Target, a ferritin/DPS domain-containing protein from Gilsonvirus: MNANLEEILGGLITASLQTKDFHWNLRGREFLYLHPMLDELYADLNGYADTLAERARAIGQHVTGSVEYSYTSEPIRFDEAVDELSSHLNTNSVHIKNALSQYENDLATQDVLIEIQRGLDKWTWMFNESLS

Starting nanobody, numbered sequentially along the chain: EVQLVESGGGLVQPGGSLRLSCAASAFNIFYDYAIGWVRRAPGKGEELVAYIVYVDGKTDYADSVKGRFTISADISKNTAYLQMNSLRVEDTAVYYCAKVVSKIRGRFGHWGQGTLVTVSS

Modelled complex:
């Protein structure tokens, strides 16, 4: 049931592409607030992906990040964007949490995963608070 | 590389029930975001009828099937199910199991071959 590093990487890349899509296509009264925050999230997600991919290579593992996502020009509203992104960020965080036991004897990899998990949890919390 | 196999379709009378299954043998279908059931009727586009997000069990349904269809997951069997009750002629379609990438955008990953559900007297 535990995701490997390649699967975790795929989840991070997918979330970053969704974030950029929503960043470009956001409309509504919260635009000035959320538009720049989505670009910050995009940057953080790509940083997490890079850190993970480089660690996987350093320990000799495969890093194919094959994902399918296509952009659209259709507008997206604040509530829809935040709800879906929050769900994806939490999903990625739980997958990382469940994978930690695989690395109890490789603390450097585990440390990388925990750092990413903390980042995902912070974004999830911020998004959930904005829905309340 | 992703192999999703749907089963359980068939011919049924209006008011009847069917249970569809979606299984994968090459990967854990619950490691992505969500799994969903998409249907395509002749001459119509794709409709996401149900999905389930694994990590929190969140489900959602198309208005056309709410109260009649139930999606569920059995992680130990690496299988998702769609229980379809009170079937109507308009439910006739090929039903596909698919990884859900984005509900809002209607984006799906790999699809199975589909299973035909025909509702007619």
């Amino acid at each position: 049931m535990n995701a490997n590093l390649e699967e975790i990487l795929g989840g991070l890349i997918t979330a970053s592409l969704q974030t950029k899509d929503f960043h470009w296509n956001l409309r509504g009264r919260e635009f000035l607030y959320l538009h720049p925050m989505l670009d910050e999230l995009y940057a953080d997600l790509n940083g997490y992906a890079d850190t993970l991919a480089e660690r996987a290579r350093a320990i000799g593992q495969h890093v194919t990040g094959s994902v399918e996502y296509s952009y659209t020009s259709e507008p997206i509203r604040f509530d829809e964007a935040v709800d879906e992104l929050s769900s994806h960020l939490n999903t990625n965080s739980v997958h990382i949490k469940n994978a930690l036991s695989q690395y109890e004897n490789d603390l450097a990899t585990q440390d990388v995963l925990i750092e990413i998990q903390r980042g995902l949890d912070k974004w999830t919390w911020m998004f959930n608070e904005s829905l309340s | 590389e992703v192999q999703l196999v749907e089963s359980g379709g068939g011919l049924v009378q209006p008011g009847g029930s069917l249970r569809l299954s979606c299984a994968a043998s090459a990967f854990n279908i619950f490691y992505d975001y969500a799994i969903g059931w998409v249907r395509r009727a002749p001459g119509k586009g794709e409709e996401l009828v149900a999905y389930i997000v694994y990590v929190d069990g969140k489900t959602d349904y198309a208005d056309s099937v709410k109260g009649r269809f139930t999606i569920s997951a059995d992680i130990s069997k690496n299988t998702a199910y769609l229980q379809m009750n009170s079937l109507r002629v308009e439910d006739t379609a090929v039903y596909y199991c698919a990884k859900v990438v984005s509900k809002i955008r209607g984006r799906f990953g790999h699809w199975g071959q589909g299973t035909l559900v025909t509702v007619s007297s």

All structures and outcomes here are computed predictions, not measurements, and real binding may differ.

## Mutant 1: V101P

V101P is flagged as far looser in predicted binding than the running best, the starting design. In the binder's CDR3, V101 packs against target Y69, and its backbone hydrogen-bonds to target Q18 and H88. With proline, the binder has no reliable placement. Proline lacks an amide hydrogen and restricts the backbone, so it may distort the loop that makes these bonds.

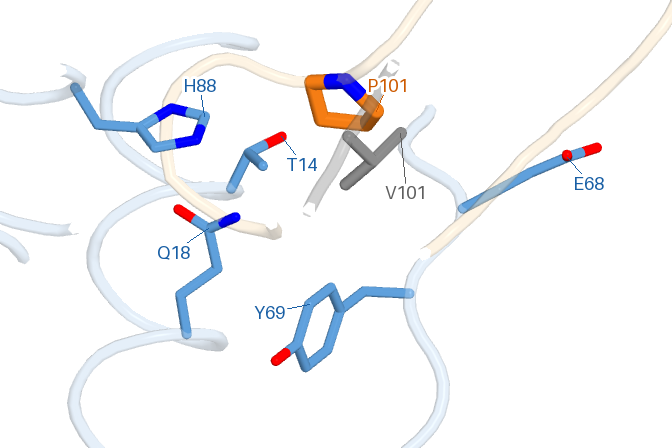
V101P laid onto the earlier pose, with the old side chain gray, the new one orange, and target T14, Q18, E68, Y69 and H88 blue. Throughout, dashed lines are the polar contacts of just the one model drawn; the text follows the consensus of the predictions, so the two can differ.

## Mutant 2: I104R

For I104R, the predicted strength of binding shrinks. The CDR3 isoleucine rests against target I76, E80 and E84, with a backbone hydrogen bond to E84. The arginine mutant adopts a different pose, in which R104 meets target L131. Despite the nearby acids, the original site seems to suit a compact hydrophobe better than a long cation.

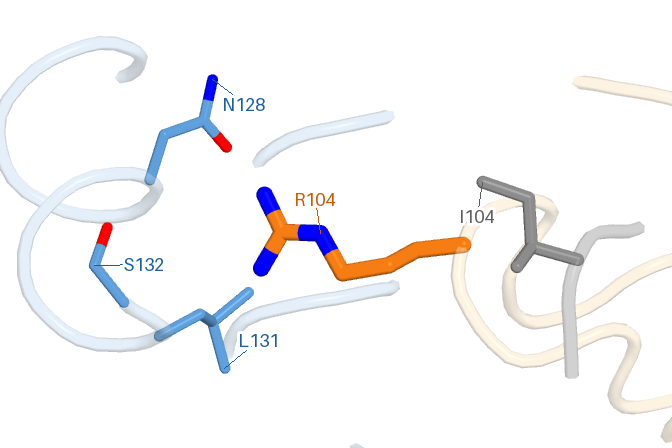
I104R with the old binder laid onto the new pose, near target N128, L131 and S132.

## Mutant 3: Y33Q

The verdict on Y33Q is that it is expected to bind much worse. Binder Y33, in CDR1, hydrogen-bonds to target S87 and lies against S87, H88 and T91 on a helix. Glutamine yields no dependable pose. It can still form hydrogen bonds, which suggests that the missing feature is the broad ring.

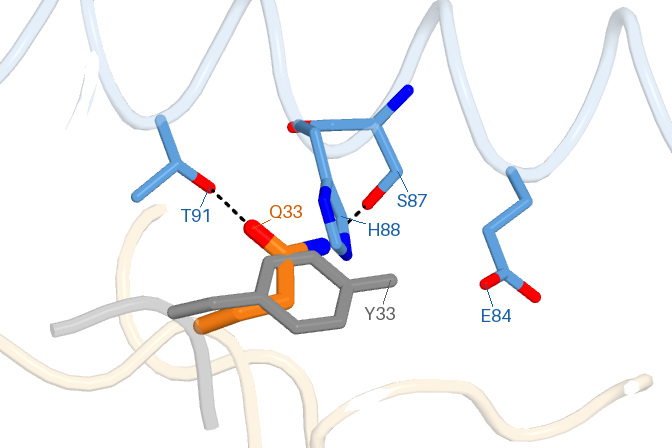
Y33Q beside target E84, S87, H88 and T91.

## Mutant 4: Y33D

Y33D reads as a large loss for predicted binding. The tyrosine's contacts with target S87, H88 and T91 give way to an uncertain complex. Aspartate is probably too short to cover this patch, and its charge may be unwelcome near target E84.

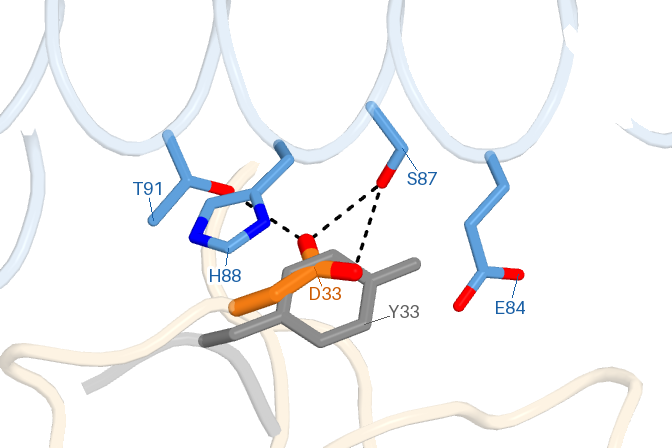
Y33D with target E84, S87, H88 and T91.

## Mutant 5: Y33N

Under Y33N, the modelled interface becomes much weaker. Again no trustworthy pose replaces the one with tyrosine against the target helix. Asparagine is about the size of aspartate but neutral, so charge alone is unlikely to explain these losses. All three polar replacements remove aromatic surface.

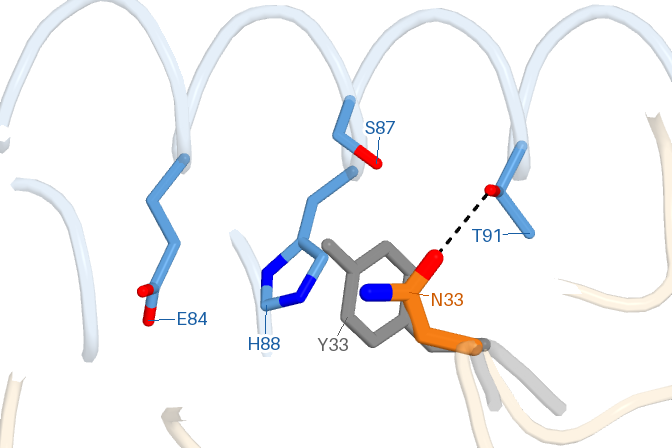
Y33N near target E84, S87, H88 and T91.

## Mutant 6: Y31L

In silico, Y31L should leave affinity about unchanged, and it is not carried forward. Binder Y31, in CDR1, touches target M1, N2 and A3 and hydrogen-bonds to the M1 backbone. Leucine keeps only the A3 packing and this position's backbone bond to target H95. Binder F30 gains its own backbone bond to H95, which may offset the loss.

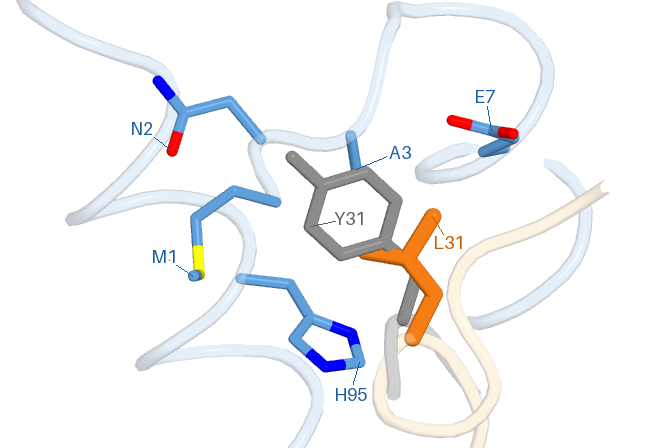
Y31L among target M1, N2, A3, E7 and H95.

## Mutant 7: Y33L

The prediction flags Y33L as probably looser than the running best. Leucine still packs against target S87 and H88 but gives up T91 and the hydrogen bond to S87. Binder V101 also loses its backbone bond to target Q18. A hydrophobic side chain apparently holds the pose where the polar ones do not, while doing only part of the tyrosine's job.

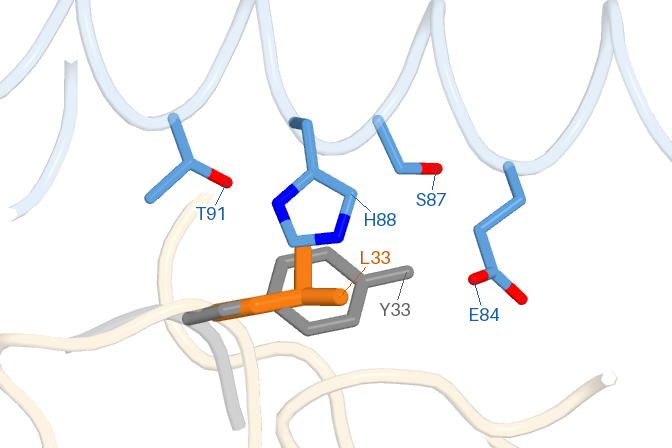
Y33L alongside target E84, S87, H88 and T91.

## Mutant 8: V55Q

For V55Q, computed binding strength falls sharply. Binder V55, in CDR2, sits against target T91 and V94, whereas the glutamine mutant cannot be placed with confidence. A longer, polar side chain may be hard to fit against the methyl groups of these helix residues.

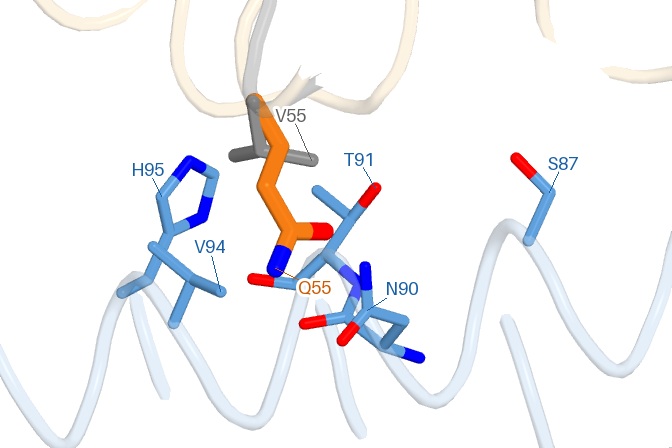
V55Q laid onto the earlier pose, beside target S87, N90, T91, V94 and H95.

## Mutant 9: Y33M

The upshot for Y33M is that it is predicted to bind worse. Methionine retains packing against target H88 and T91 but loses the tyrosine's hold on S87. Like leucine, it covers only part of the patch, suggesting that the ring and hydroxyl together fit it best.

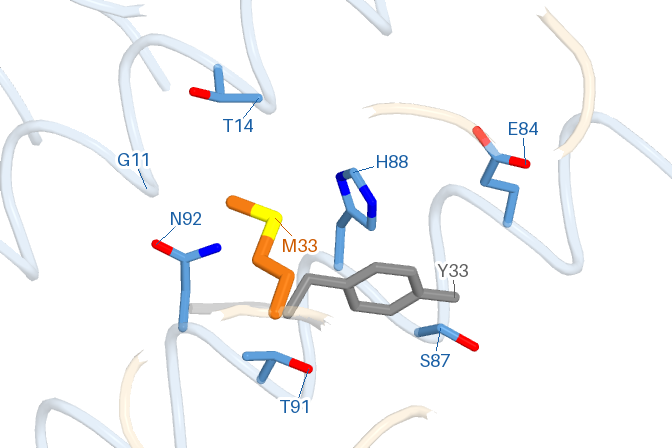
Y33M with nearby target residues, including E84, S87, H88 and T91.

## Mutant 10: V101R

V101R amounts to a heavy loss for modelled binding. Valine's packing against target Y69 and backbone bonds to Q18 and H88 have no reliable counterpart, because the new pose is uncertain. Arginine may be too bulky where the backbone approaches the target so closely. Together with proline, it points to tight steric demands here.

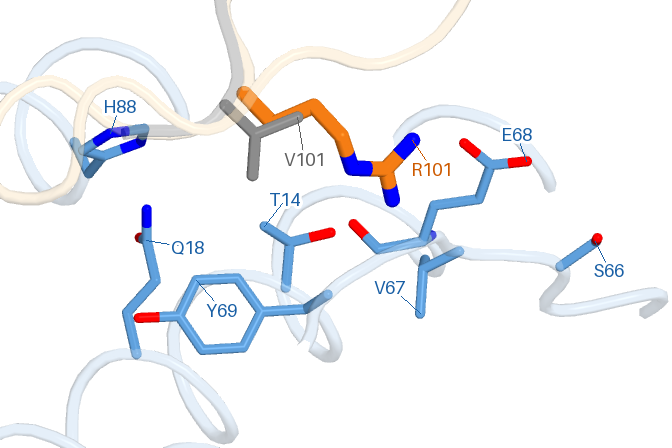
V101R laid onto the earlier pose, with target residues including Q18, E68, Y69 and H88.

## Mutant 11: R107K

Under R107K, the interface is expected to stay about as strong, and the running best stands. In CDR3, arginine hydrogen-bonds to the side chain and backbone of target S70. Lysine keeps the side-chain bond and adds packing against target T72, while binder F30 gains a backbone bond to target H95. Either long hydrogen-bond donor seems to suit this target loop.

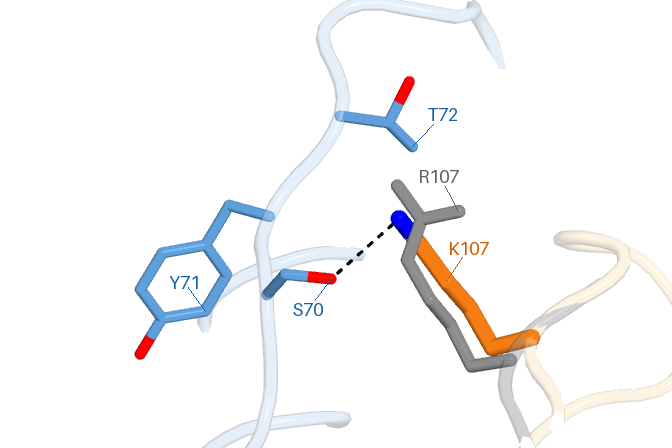
R107K next to target S70, Y71 and T72.

## Mutant 12: R105M

By computation, R105M should make little difference to affinity, and it is not kept. Binder R105, in CDR3, forms a salt bridge with target D21, touches T72 and hydrogen-bonds to the E74 backbone. Methionine instead packs against target F22, T72 and I76. Elsewhere, binder F30 packs against target H95 and takes over the backbone bond to it from Y31, while V101 loses its bond to target Q18. Hydrophobic contact plausibly compensates for the missing polar interactions.

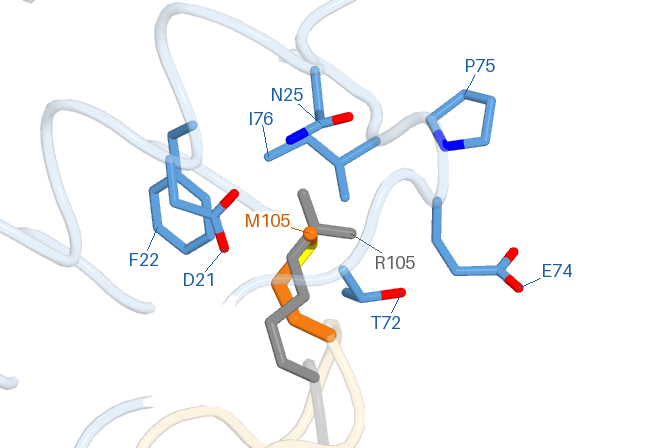
R105M with target residues including D21, F22, T72, E74 and I76.

## Mutant 13: V55A

V55A is flagged as probably tighter in the prediction and becomes the running best. Alanine keeps valine's packing against target T91 and V94. Its binder neighbour D56 now touches target S87 and hydrogen-bonds to S87 and N90. Against that, binder Y33 loses its contact with target T91, and the backbone bonds from Y31 to target H95 and from V101 to target Q18 disappear. The smaller side chain may let CDR2 settle closer to the helix, consistent with glutamine's poor showing.

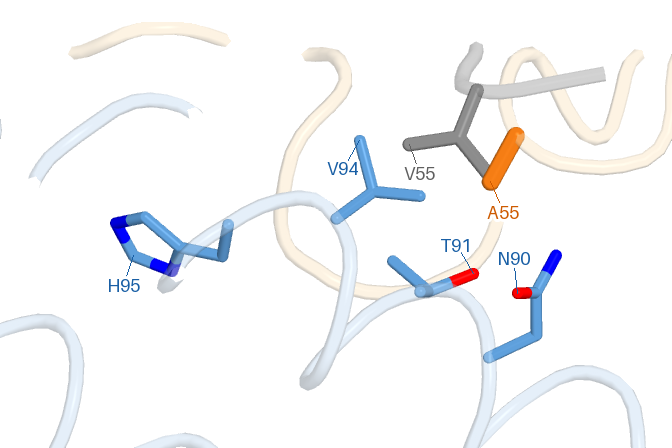
V55A facing target N90, T91, V94 and H95.

## Mutant 14: F108V

For F108V, added to V55A, predicted binding strength grows, and the mutation is carried forward. Neither side chain at this CDR3 position makes lasting contact with the target. Binder F30 gains a backbone bond to target H95 and packing against N98, and binder Y31 reaches target E7, while the recent D56 contacts vanish. The effect is presumably indirect, perhaps through how the loops sit, but the contacts do not establish a cause.

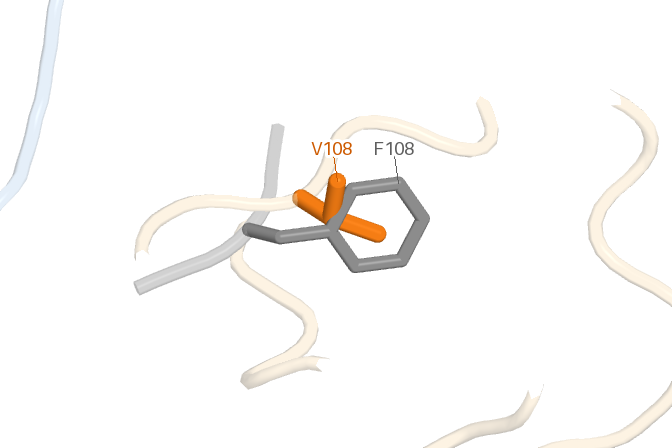
F108V, with no target residue close enough to be drawn.

## Mutant 15: Y54I

The verdict on Y54I is that it is expected to bind better, so it joins V55A+F108V in the running best. This CDR2 position has no steady contact with the target before or after. The gains lie elsewhere: binder F30 packs against target V94, Y33 hydrogen-bonds to target E84, and V101 touches target E68. Replacing the ring with a smaller, branched side chain may adjust how the binder seats, though the mechanism is unclear.

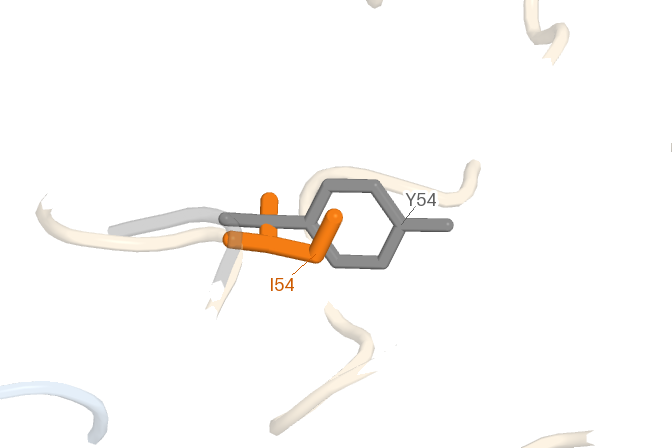
Y54I, with no target residue near enough to show.

## Mutant 16: R105K

R105K counts as a loss for predicted binding, so arginine stays. In the running best, R105 forms salt bridges with target D21 and E74, packs against F22 and E74, and hydrogen-bonds to T72 and the E74 backbone. Lysine retains only the E74 packing. Binder I104 gains target F22 and I76, and R107 bonds to target Y69, but Y33, V101 and K103 lose contacts with target E84, E68 and D83, respectively. Charge alone appears insufficient. Methionine, tolerated in the starting design, at least engages this site broadly through packing.

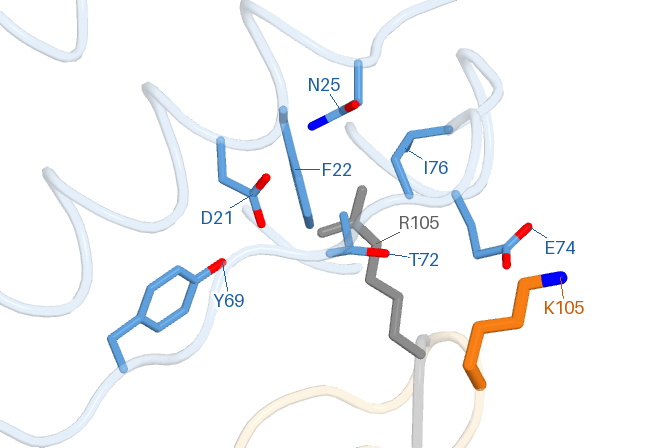
R105K with target residues including D21, F22, T72 and E74.

## Mutant 17: Y31N

Under Y31N, the computed interface becomes weaker, and the mutation is dropped. Tyrosine here lies against target N4, E7 and H95, whereas asparagine touches A3 and hydrogen-bonds to its backbone. Binder N28 gains a bond to the target M1 backbone, but F30 loses its packing against target V94 and H95, and Y33 its bond to target E84. Given that leucine is tolerated in the starting design, hydrophobic bulk here may help keep CDR1 seated.

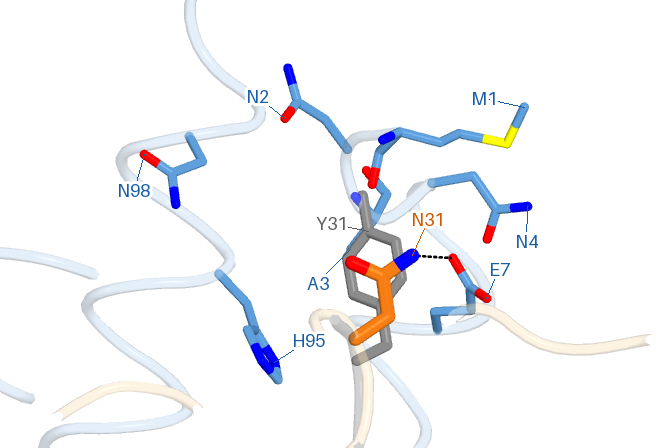
Y31N with target residues including A3, N4, E7 and H95.

## The overall best

The best design is Y54I+V55A+F108V. It is predicted to bind far better than the starting design, and its interface is modelled with confidence.

Final sequence: EVQLVESGGGLVQPGGSLRLSCAASAFNIFYDYAIGWVRRAPGKGEELVAYIVIADGKTDYADSVKGRFTISADISKNTAYLQMNSLRVEDTAVYYCAKVVSKIRGRVGHWGQGTLVTVSS

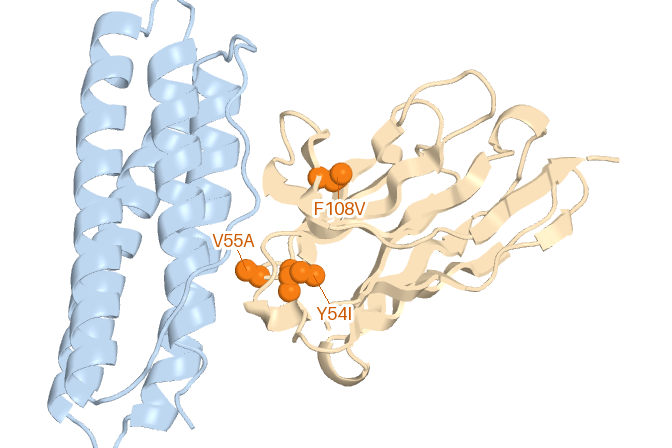
The whole final complex, with the target pale blue, the binder pale orange, and the side chains of Y54I+V55A+F108V as orange spheres.

## What this target wants from a binder

The predictions favor a binder that covers the target helix from E80 to N98 and extends CDR3 toward Q18, D21 and the loop around E68 to E74. In CDR1, binder position 33 prefers tyrosine, whose ring spans target S87, H88 and T91. Aliphatic replacements fare worse, and the polar ones tried fare far worse. Position 31 appears to want a sizeable hydrophobe, next to F30 on target V94, H95 and N98. In CDR2, position 55 favors a small nonpolar side chain against target T91 and V94, with alanine ahead of valine.

In CDR3, the predictions favor keeping the branched hydrophobes V101 and I104, which combine packing with backbone hydrogen bonds. Binder S102 and K103 engage target E84 and D83, although no alternatives are tested there. Position 105 seems to need broad contact, supplied by arginine or, in the starting design, methionine, while 107 accepts arginine or lysine in that same background. Away from direct contact, isoleucine at 54 and valine at 108 are favored over the original aromatics.

The changes to avoid are removing the ring at 33, asparagine at 31, glutamine at 55, proline or arginine at 101, arginine at 104 and lysine at 105. Although this target surface carries many acids, the predictions reward a side chain's fit more consistently than its positive charge.